A protein surface that mixes charged groups with aromatic rings asks two things of a partner: to cover the rings, and to replace the water it strips from the charges with suitable polar contacts. The site considered here, on a DKNYY domain-containing protein from Elizabethkingia anophelis, is such a surface. Its carboxylates and basic side chains lie among tyrosines and phenylalanines, mostly on loops and strands. All structures and binding outcomes described here come from computational prediction, not from measurement.

The target sequence, which may be one domain of the protein, is: MMHQTFYFSDGSSADGTTQISSGYAKDKHQVYCYDHTGKVKILKGADPKTFVSCNNGKFAKDSRYIYYYFHQIKKADPKTWKLLDLEEGYSCDAKHAFRFKTCLKNTDIATLSIYEFTDKEGYTTKFLKDKNGLFDLDGTRITEDKLKKDYA

The starting binder, a nanobody of 122 residues, is: QVQLQESGGGLVQPGGSLTLSCAASGYTFRNFAMGWFRQAPGKENEGVAAISSRGDSTTYADSVKGRFTISRDNAKDTVYLRMNSLKPEDTAIYYCASGVKISLNEDDYHYWGQGTQVTVSS

Predicted starting complex, target first:
């Protein structure tokens, strides 16, 4: 269970009236990110003037960066970035694909899709796929045959 | 709606044992590495143990090696922390967490539980 602390953008402290962003708050000077205990930390490098939540959760952007939780998602371009799957944390921009804060190397965005595998017990696992094959959940390439064997 | 719910905490004497459980729901548990973290009063959050999504790799903080064992049951969507030879310095709130890879760094974890208190005192 996450613990939340609320701030207003005018610098006033929360006193029972709050603006809720599921992981972020801001004032005119800084953006703040909540940790798992509800403790607030400054989100270094974030621009409060352009900062918005992307999913009412832990993905956000400003004019320069995409953020996941406390982290800039390196190489992500906020102008073309989009979220593909919230549960697995998949996103992409015009050049790269990501899982949460991790960039998946050598991805062909034009052919990118989500590949779903459902095992005999009914569990479905979602993987990224491009014209060159599949990515395992750790971001490494995996063949379809090995994937079906490993996730059986 | 992702939920992680810890249980099994309590008061125990030095040298005793406890097993913590963390039940997961609202997501595909078996696709994620799991970790246990702890936070004592006035201290920073500390990675204790982590286990890979398939359960075939584990790692432990030096302070708990040989005493604590992490395990998981993907059929029950549950991760466990068996704690033996407990010491007063193990007193903390223990949190389970889900992340994409095995790690003792809290920054690698995406989903967190509410915590369960473990108190080791005579």
């Amino acid at each position: 269970m996450m613990h939340q602390t609320f701030y207003f953008s005018d610098g006033s402290s929360a006193d029972g009236t709050t603006q809720i962003s599921s992981g972020y708050a801001k004032d005119k000077h800084q953006v703040y990110c909540y940790d798992h205990t509800g403790k607030v930390k400054i989100l270094k490098g974030a621009d409060p003037k352009t900062f918005v939540s992307c999913n009412n959760g832990k993905f956000a952007k400003d004019s320069r960066y995409i953020y996941y939780y406390f982290h800039q998602i390196k190489k992500a371009d906020p102008k073309t970035w989009k979220l593909l799957d919230l549960e697995e944390g998949y996103s992409c921009d015009a050049k790269h694909a990501f899982r949460f804060k991790t960039c998946l190397k050598n991805t062909d965005i034009a052919t990118l899709s989500i590949y779903e595998f459902t095992d005999k017990e009914g569990y479905t696992t979602k993987f990224l796929k491009d014209k060159n094959g599949l990515f395992d959940l750790d971001g490494t390439r995996i063949t379809e045959d090995k994937l079906k064997k490993d996730y059986a | 709606q992702v939920q992680l719910q810890e249980s099994g905490g309590g008061l125990v004497q030095p040298g005793g044992s406890l097993t913590l459980s963390c039940a997961a729901s609202g997501y595909t548990f078996r696709n994620f590495a799991m970790g246990w973290f702890r936070q004592a009063p006035g201290k920073e959050n500390e990675g204790v143990a982590a286990i890979s999504s398939r359960g075939d790799s584990t790692t432990y903080a030096d302070s708990v090696k040989g005493r604590f064992t992490i395990s998981r049951d993907n059929a029950k969507d549950t991760v466990y922390l068996r704690m033996n030879s407990l010491k007063p310095e193990d007193t903390a709130i223990y949190y389970c967490a889900s992340g994409v890879k095995i790690s003792l760094n809290e920054d690698d974890y995406h989903y967190w539980g509410q915590g369960t208190q473990v108190t080791v005192s005579s």

Residues are numbered sequentially along each chain, not by an antibody scheme, and belong to the binder unless assigned to the target. In the starting model, CDR1 reaches target E87, F100 and the strand around Y123, while CDR2 meets the target's C-terminal helix. CDR3 lies against target Y68, H71 and R99 to K101, and framework residues N45, Y95 and W112 gather around target H36. Each variant is compared with its parent, the best design up to that point.

What R54I is predicted to do to binding is weaken it. In the parent, this CDR2 arginine rests against target D150 and hydrogen bonds to target Y151. Isoleucine is shorter, uncharged and has no side-chain donor, so it is a poor chemical match for that polar helix. The variant cannot be placed on the target with confidence, and R54 stays.

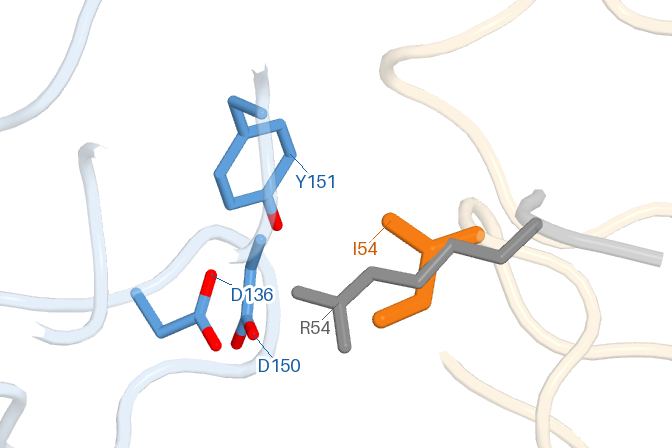
R54I beside target D136, D150 and Y151, with the old side chain in gray, the new one in orange and target residues in blue. Each close-up shows one of several predicted models, with close polar atoms joined by dashes; the text follows the consensus of the predictions, so the two can differ.

Predicted affinity after Y109F is essentially unchanged. Neither ring makes a lasting contact with the target from this CDR3 position, so the tyrosine hydroxyl seems to have no interfacial partner to lose. The parent is kept.

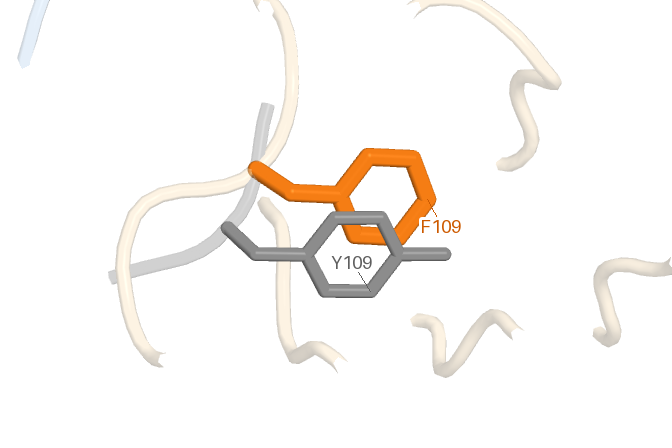
Y109F, with no target residue close enough to be drawn.

With R54N, modelled binding deteriorates relative to the parent. Asparagine can donate a hydrogen bond, yet this variant also lacks a reliable bound arrangement. Taken with the isoleucine result, this suggests that polarity alone is insufficient, and that arginine's reach, its charge or both matter near target D150 and Y151. The change is discarded.

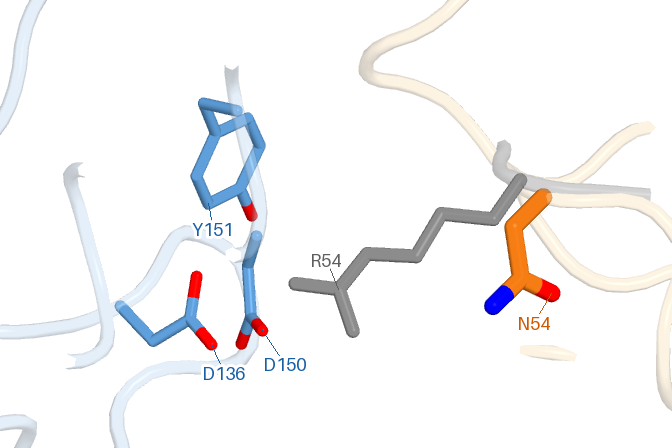
R54N beside target D136, D150 and Y151.

The R30I substitution reduces predicted affinity. In CDR1, R30 forms a salt bridge with target D119, lies against the ring of target Y123 and hydrogen bonds to the backbone of target Y151. Isoleucine could offer nonpolar surface to a ring but cannot replace the polar interactions, which probably explains why no convincing complex emerges. R30 is retained.

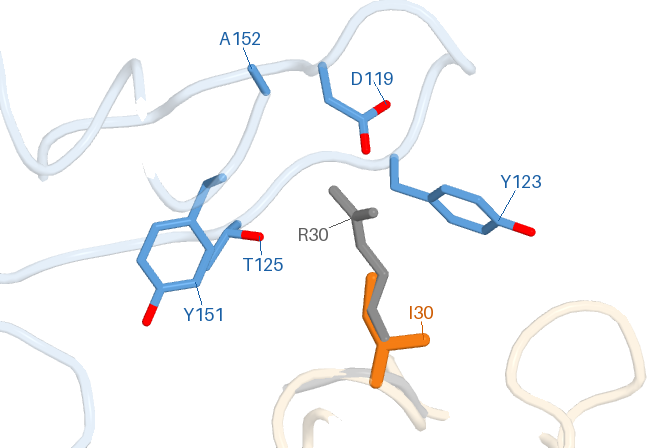
R30I among target D119, Y123, T125, Y151 and A152.

F32K is predicted to strengthen binding. The CDR1 phenylalanine lies against target F100, whereas the lysine forms a salt bridge with target E88, despite the like charge of target R99 nearby. The surroundings adjust as well: T28 gains a hydrogen bond to the backbone of target T124, R30 pairs with target E121, and Y95 meets target T37. Meanwhile V100 loses contact with target F100, and D108 loses its salt bridge to target K101. The new ion pair and the resettled interface together appear to outweigh those losses, and this variant becomes the parent.

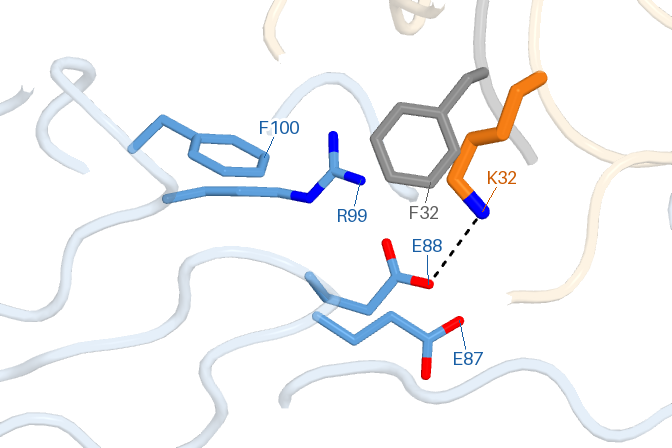
F32K with target E87, E88, R99 and F100.

After Y111M, computed affinity is reduced. The CDR3 tyrosine hydrogen bonds to the backbone of target L86 and E87, while methionine, with no hydroxyl, finds no stable contact. Y27 and T28 also lose their hold on target E87, which suggests that the tyrosine helps position this target loop against CDR1. New contacts from D107 to target H71 and from H110 to target Y68 do not compensate, and Y111 stays.

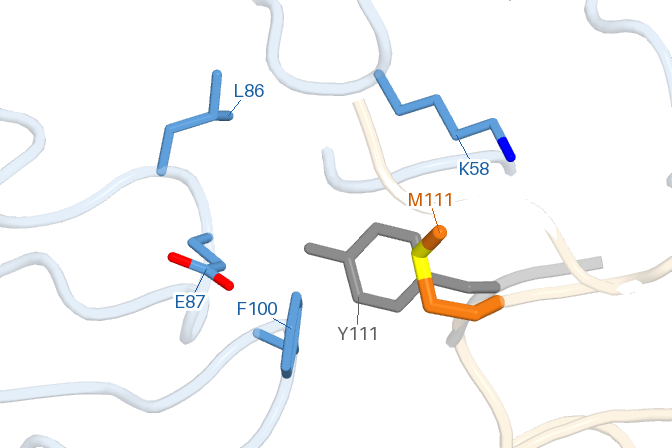
Y111M near target K58, L86, E87 and F100.

For T28S, predicted binding persists at about the parent's level. Both residues hydrogen bond through their own backbone to target E87, and both bond to the backbone of target T124. Serine keeps the hydroxyl and gives up only a methyl group, which seems dispensable here. With nothing gained, threonine remains.

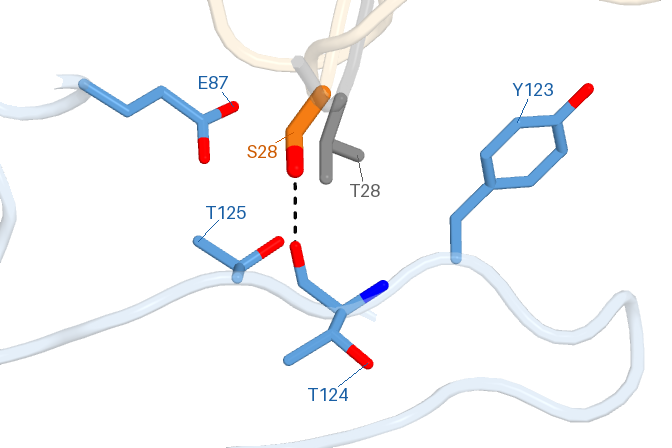
T28S beside target E87, Y123, T124 and T125.

The N31A substitution is roughly neutral for predicted affinity. Alanine preserves this CDR1 position's contact with target Y151 but loses the hydrogen bond to target T125. Y27 and T28 let go of target E87, T28 also releases target T124, and D107 gains a hydrogen bond to target H71. The contacts do not explain why these losses cost so little. The parent keeps N31.

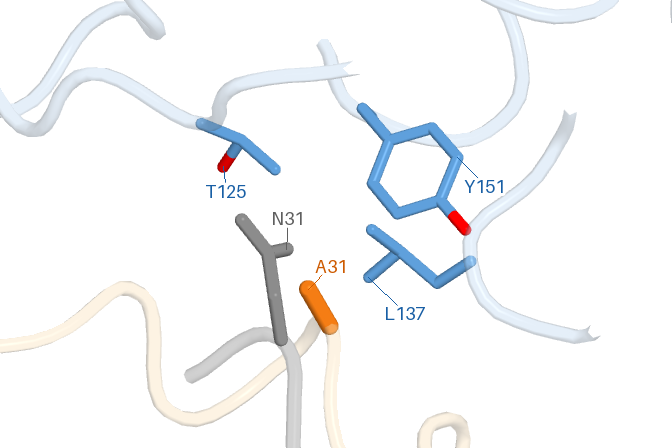
N31A with target T125, L137 and Y151.

What H110V does to modelled binding is weaken it sharply. This CDR3 histidine lies against target F100, and its backbone hydrogen bonds to target K58 and Y68. The valine variant gives no trustworthy docked structure. Valine has the same backbone groups, so any effect on those bonds would be indirect: replacing a flat ring with a β-branched side chain may spoil both the fit against target F100 and the local loop shape. H110 is kept.

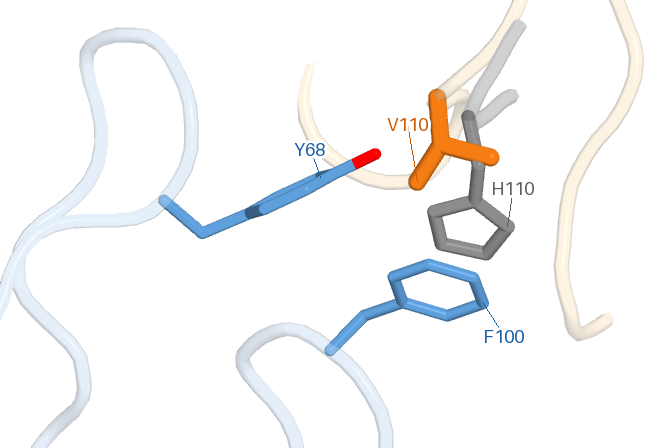
H110V next to target Y68 and F100.

Predicted affinity after F29W is improved. Neither side chain makes a persistent contact with the target, and the differences appear elsewhere. Y27 now rests on target E88 and hydrogen bonds to it, V100 meets target L137, and T28 gives up its backbone bond to target E87. The larger ring plausibly alters packing within the nanobody and so changes how CDR1 is presented. This variant, carrying F32K+F29W, becomes the parent.

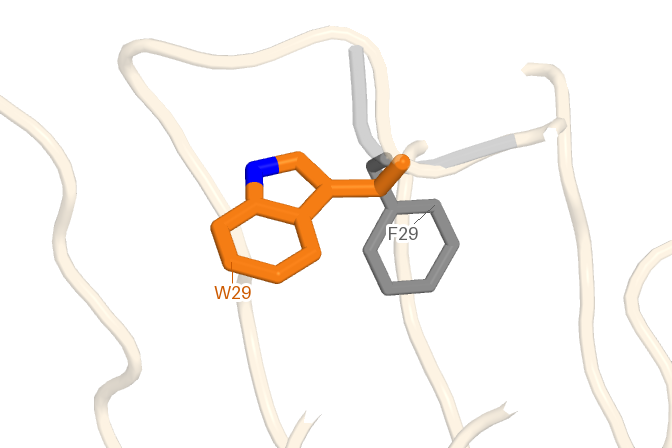
F29W, with no target residue near enough to be shown.

With T28K, binding is expected to deteriorate. Threonine lies against target Y123 and hydrogen bonds to the backbone of target T124, while lysine keeps only the ring contact. Since serine preserved that bond and was tolerated in the previous parent, a short side chain with a hydroxyl seems to suit this strand better than a long, charged one. The change is dropped.

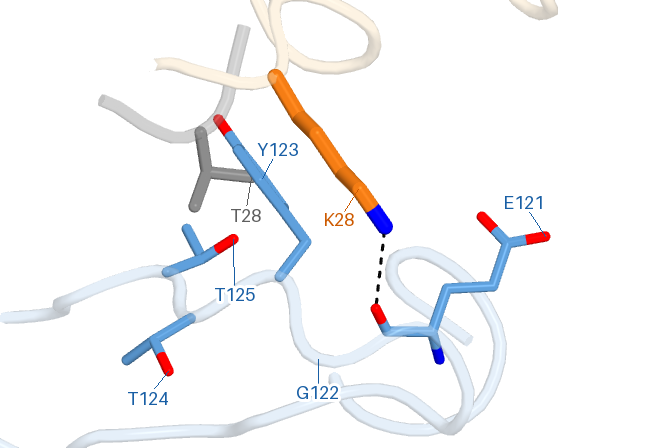
T28K beside target E121 and the stretch from G122 to T125.

The N31F substitution leaves predicted affinity about where it is. Asparagine hydrogen bonds to target T125 and touches target Y151, whereas phenylalanine spreads across target F117, D119, Y123, T125 and Y151. The broader contact may be offset by the lost hydrogen bond, by covering a carboxylate, or by V100 parting from target D138. As alanine was also neutral, the position appears permissive. N31 remains.

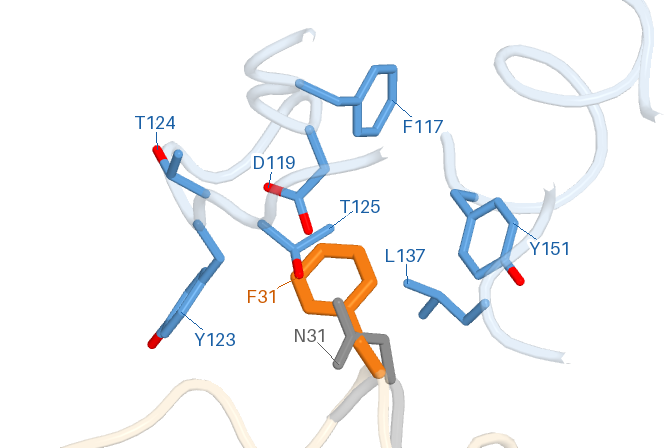
N31F among target F117, D119, Y123, T125, L137 and Y151.

V100I is predicted to leave binding much as it is. The CDR3 valine sits against target L137 and D138, while isoleucine only grazes target R99 and L137, and T28 loses contact with target Y123. An extra nonpolar carbon seems to bring no better fit in this partly charged spot, and the parent stands.

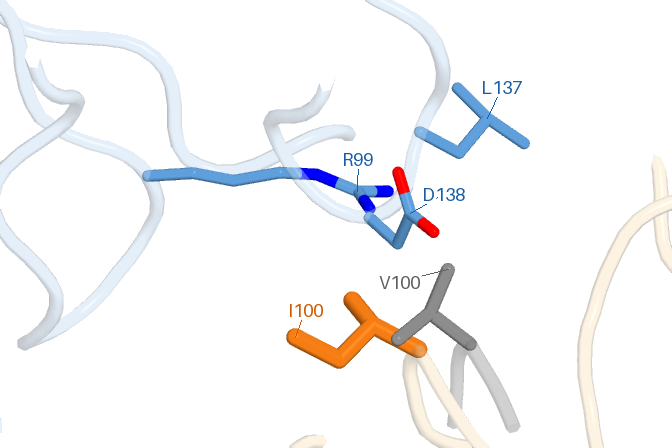
V100I with target R99, L137 and D138.

After Y27M, modelled affinity is reduced. The CDR1 tyrosine covers target E87 and E88 and hydrogen bonds to the latter, but methionine retains only the contact with target E87. Farther away, R54 loses a hydrogen bond to the backbone of target D150, and V100 separates from target L137 and D138. The ring and its hydroxyl may therefore help seat the binder as a whole. Y27 is retained.

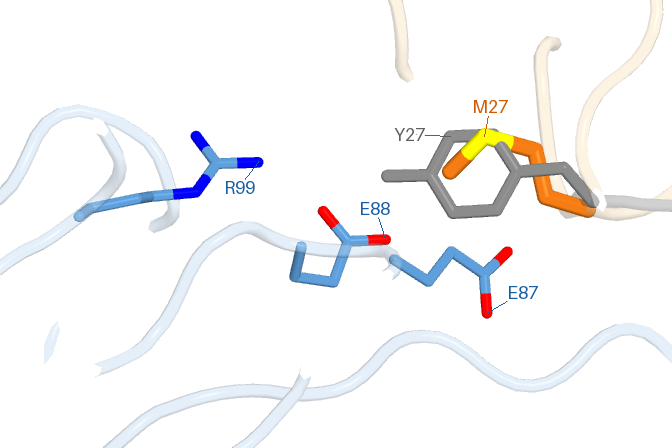
Y27M beside target E87, E88 and R99.

For G26F, predicted binding falls below that of the parent. Glycine just brushes target E87, and phenylalanine establishes no lasting contact in its place. Neighbouring Y27 loses its packing and hydrogen bond with target E88, and V100 leaves target L137. Glycine allows backbone angles that other residues disfavor, so a likely cause is distortion at the start of CDR1. The change is not carried forward.

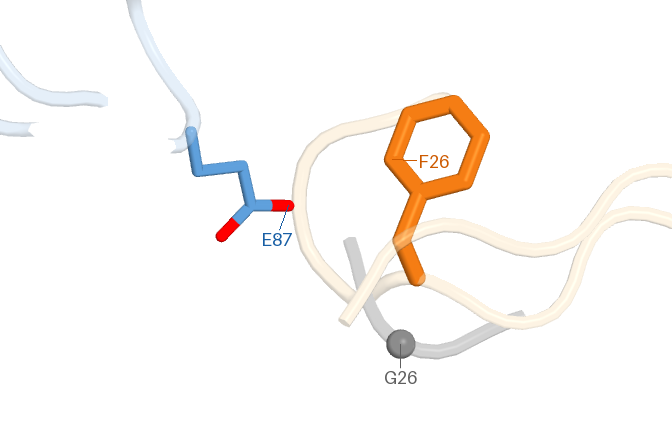
G26F near target E87.

The Y27R substitution reduces computed affinity. Arginine might seem a natural partner for target E87 and E88, but in the model it leaves them. It hydrogen bonds to target T124, in part backbone to backbone, and comes close to the like charge of target K126. T28 moves from target Y123 and T124 to target E87, which Q1 now also touches, and V100 loses target L137. CDR1 appears to slip out of register. As with methionine, losing the tyrosine's fit against the glutamates is the probable cost, and Y27 stays.

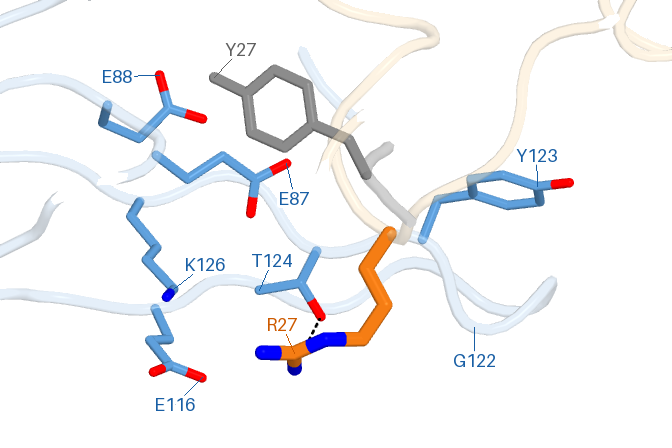
Y27R with target E87, E88, Y123, T124 and K126.

What V100T is predicted to do to binding is strengthen it. Threonine has nearly the shape of valine and keeps the contacts with target L137 and D138, while adding a hydrogen bond to target R99. Given the neutral result with isoleucine, the gain probably comes from supplying a polar partner without adding bulk. The change is carried forward.

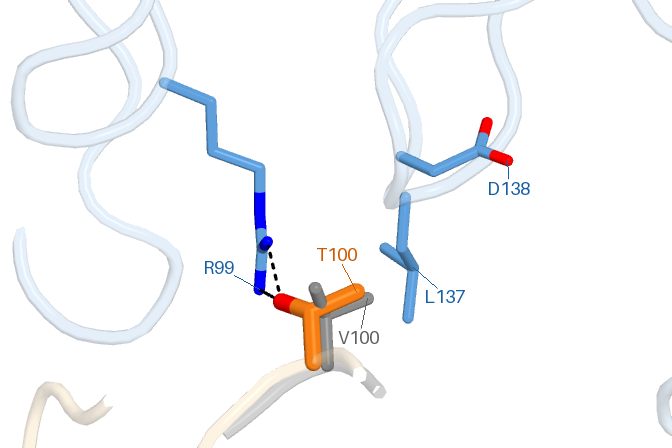
V100T with target R99, L137 and D138.

The best design overall carries F29W+F32K+V100T. It is predicted to bind far better than the starting nanobody, although its modelled interface is only moderately certain.

Its sequence is: QVQLQESGGGLVQPGGSLTLSCAASGYTWRNKAMGWFRQAPGKENEGVAAISSRGDSTTYADSVKGRFTISRDNAKDTVYLRMNSLKPEDTAIYYCASGTKISLNEDDYHYWGQGTQVTVSS

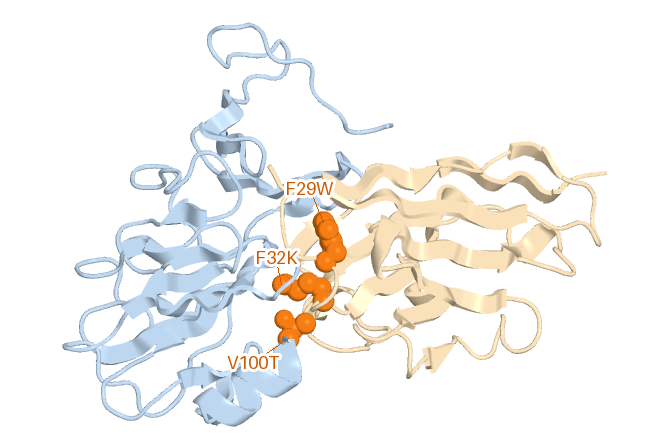
The whole final complex, with the target in pale blue, the binder in pale orange and the side chains that differ from the start as orange spheres.

For this target, the predictions favor a CDR1 that spans the acidic loop and the nearby strand. That means tyrosine at 27 against target E87, lysine at 32 paired with target E88, and a small hydroxyl-bearing residue at 28 for the backbone of target T124. Arginine at 30 lies on target Y123 and, in the final model, pairs with target E121. Glycine at 26 and tryptophan at 29 seem to serve by shaping the loop.

In CDR3, they favor threonine at 100 between target R99, L137 and D138, histidine at 110 against target F100, and tyrosine at 111 bonded to the backbone of target L86 and E87. Arginine is preferred at 54 in CDR2, though it was varied only in the starting design and is not among the final model's main contacts. The framework contacts around target H36 persist but are untested, as is D107 against target H71. Positions 31 and 109 tolerate the changes tried.

The models disfavor shorter neutral residues in place of R30 or R54, loss of the rings at 27, 110 and 111, bulk at 26 and a long cation at 28. They give no reward for extra hydrophobic surface at 31 or 100, and favor a polar group where its reach and shape put it against a specific partner.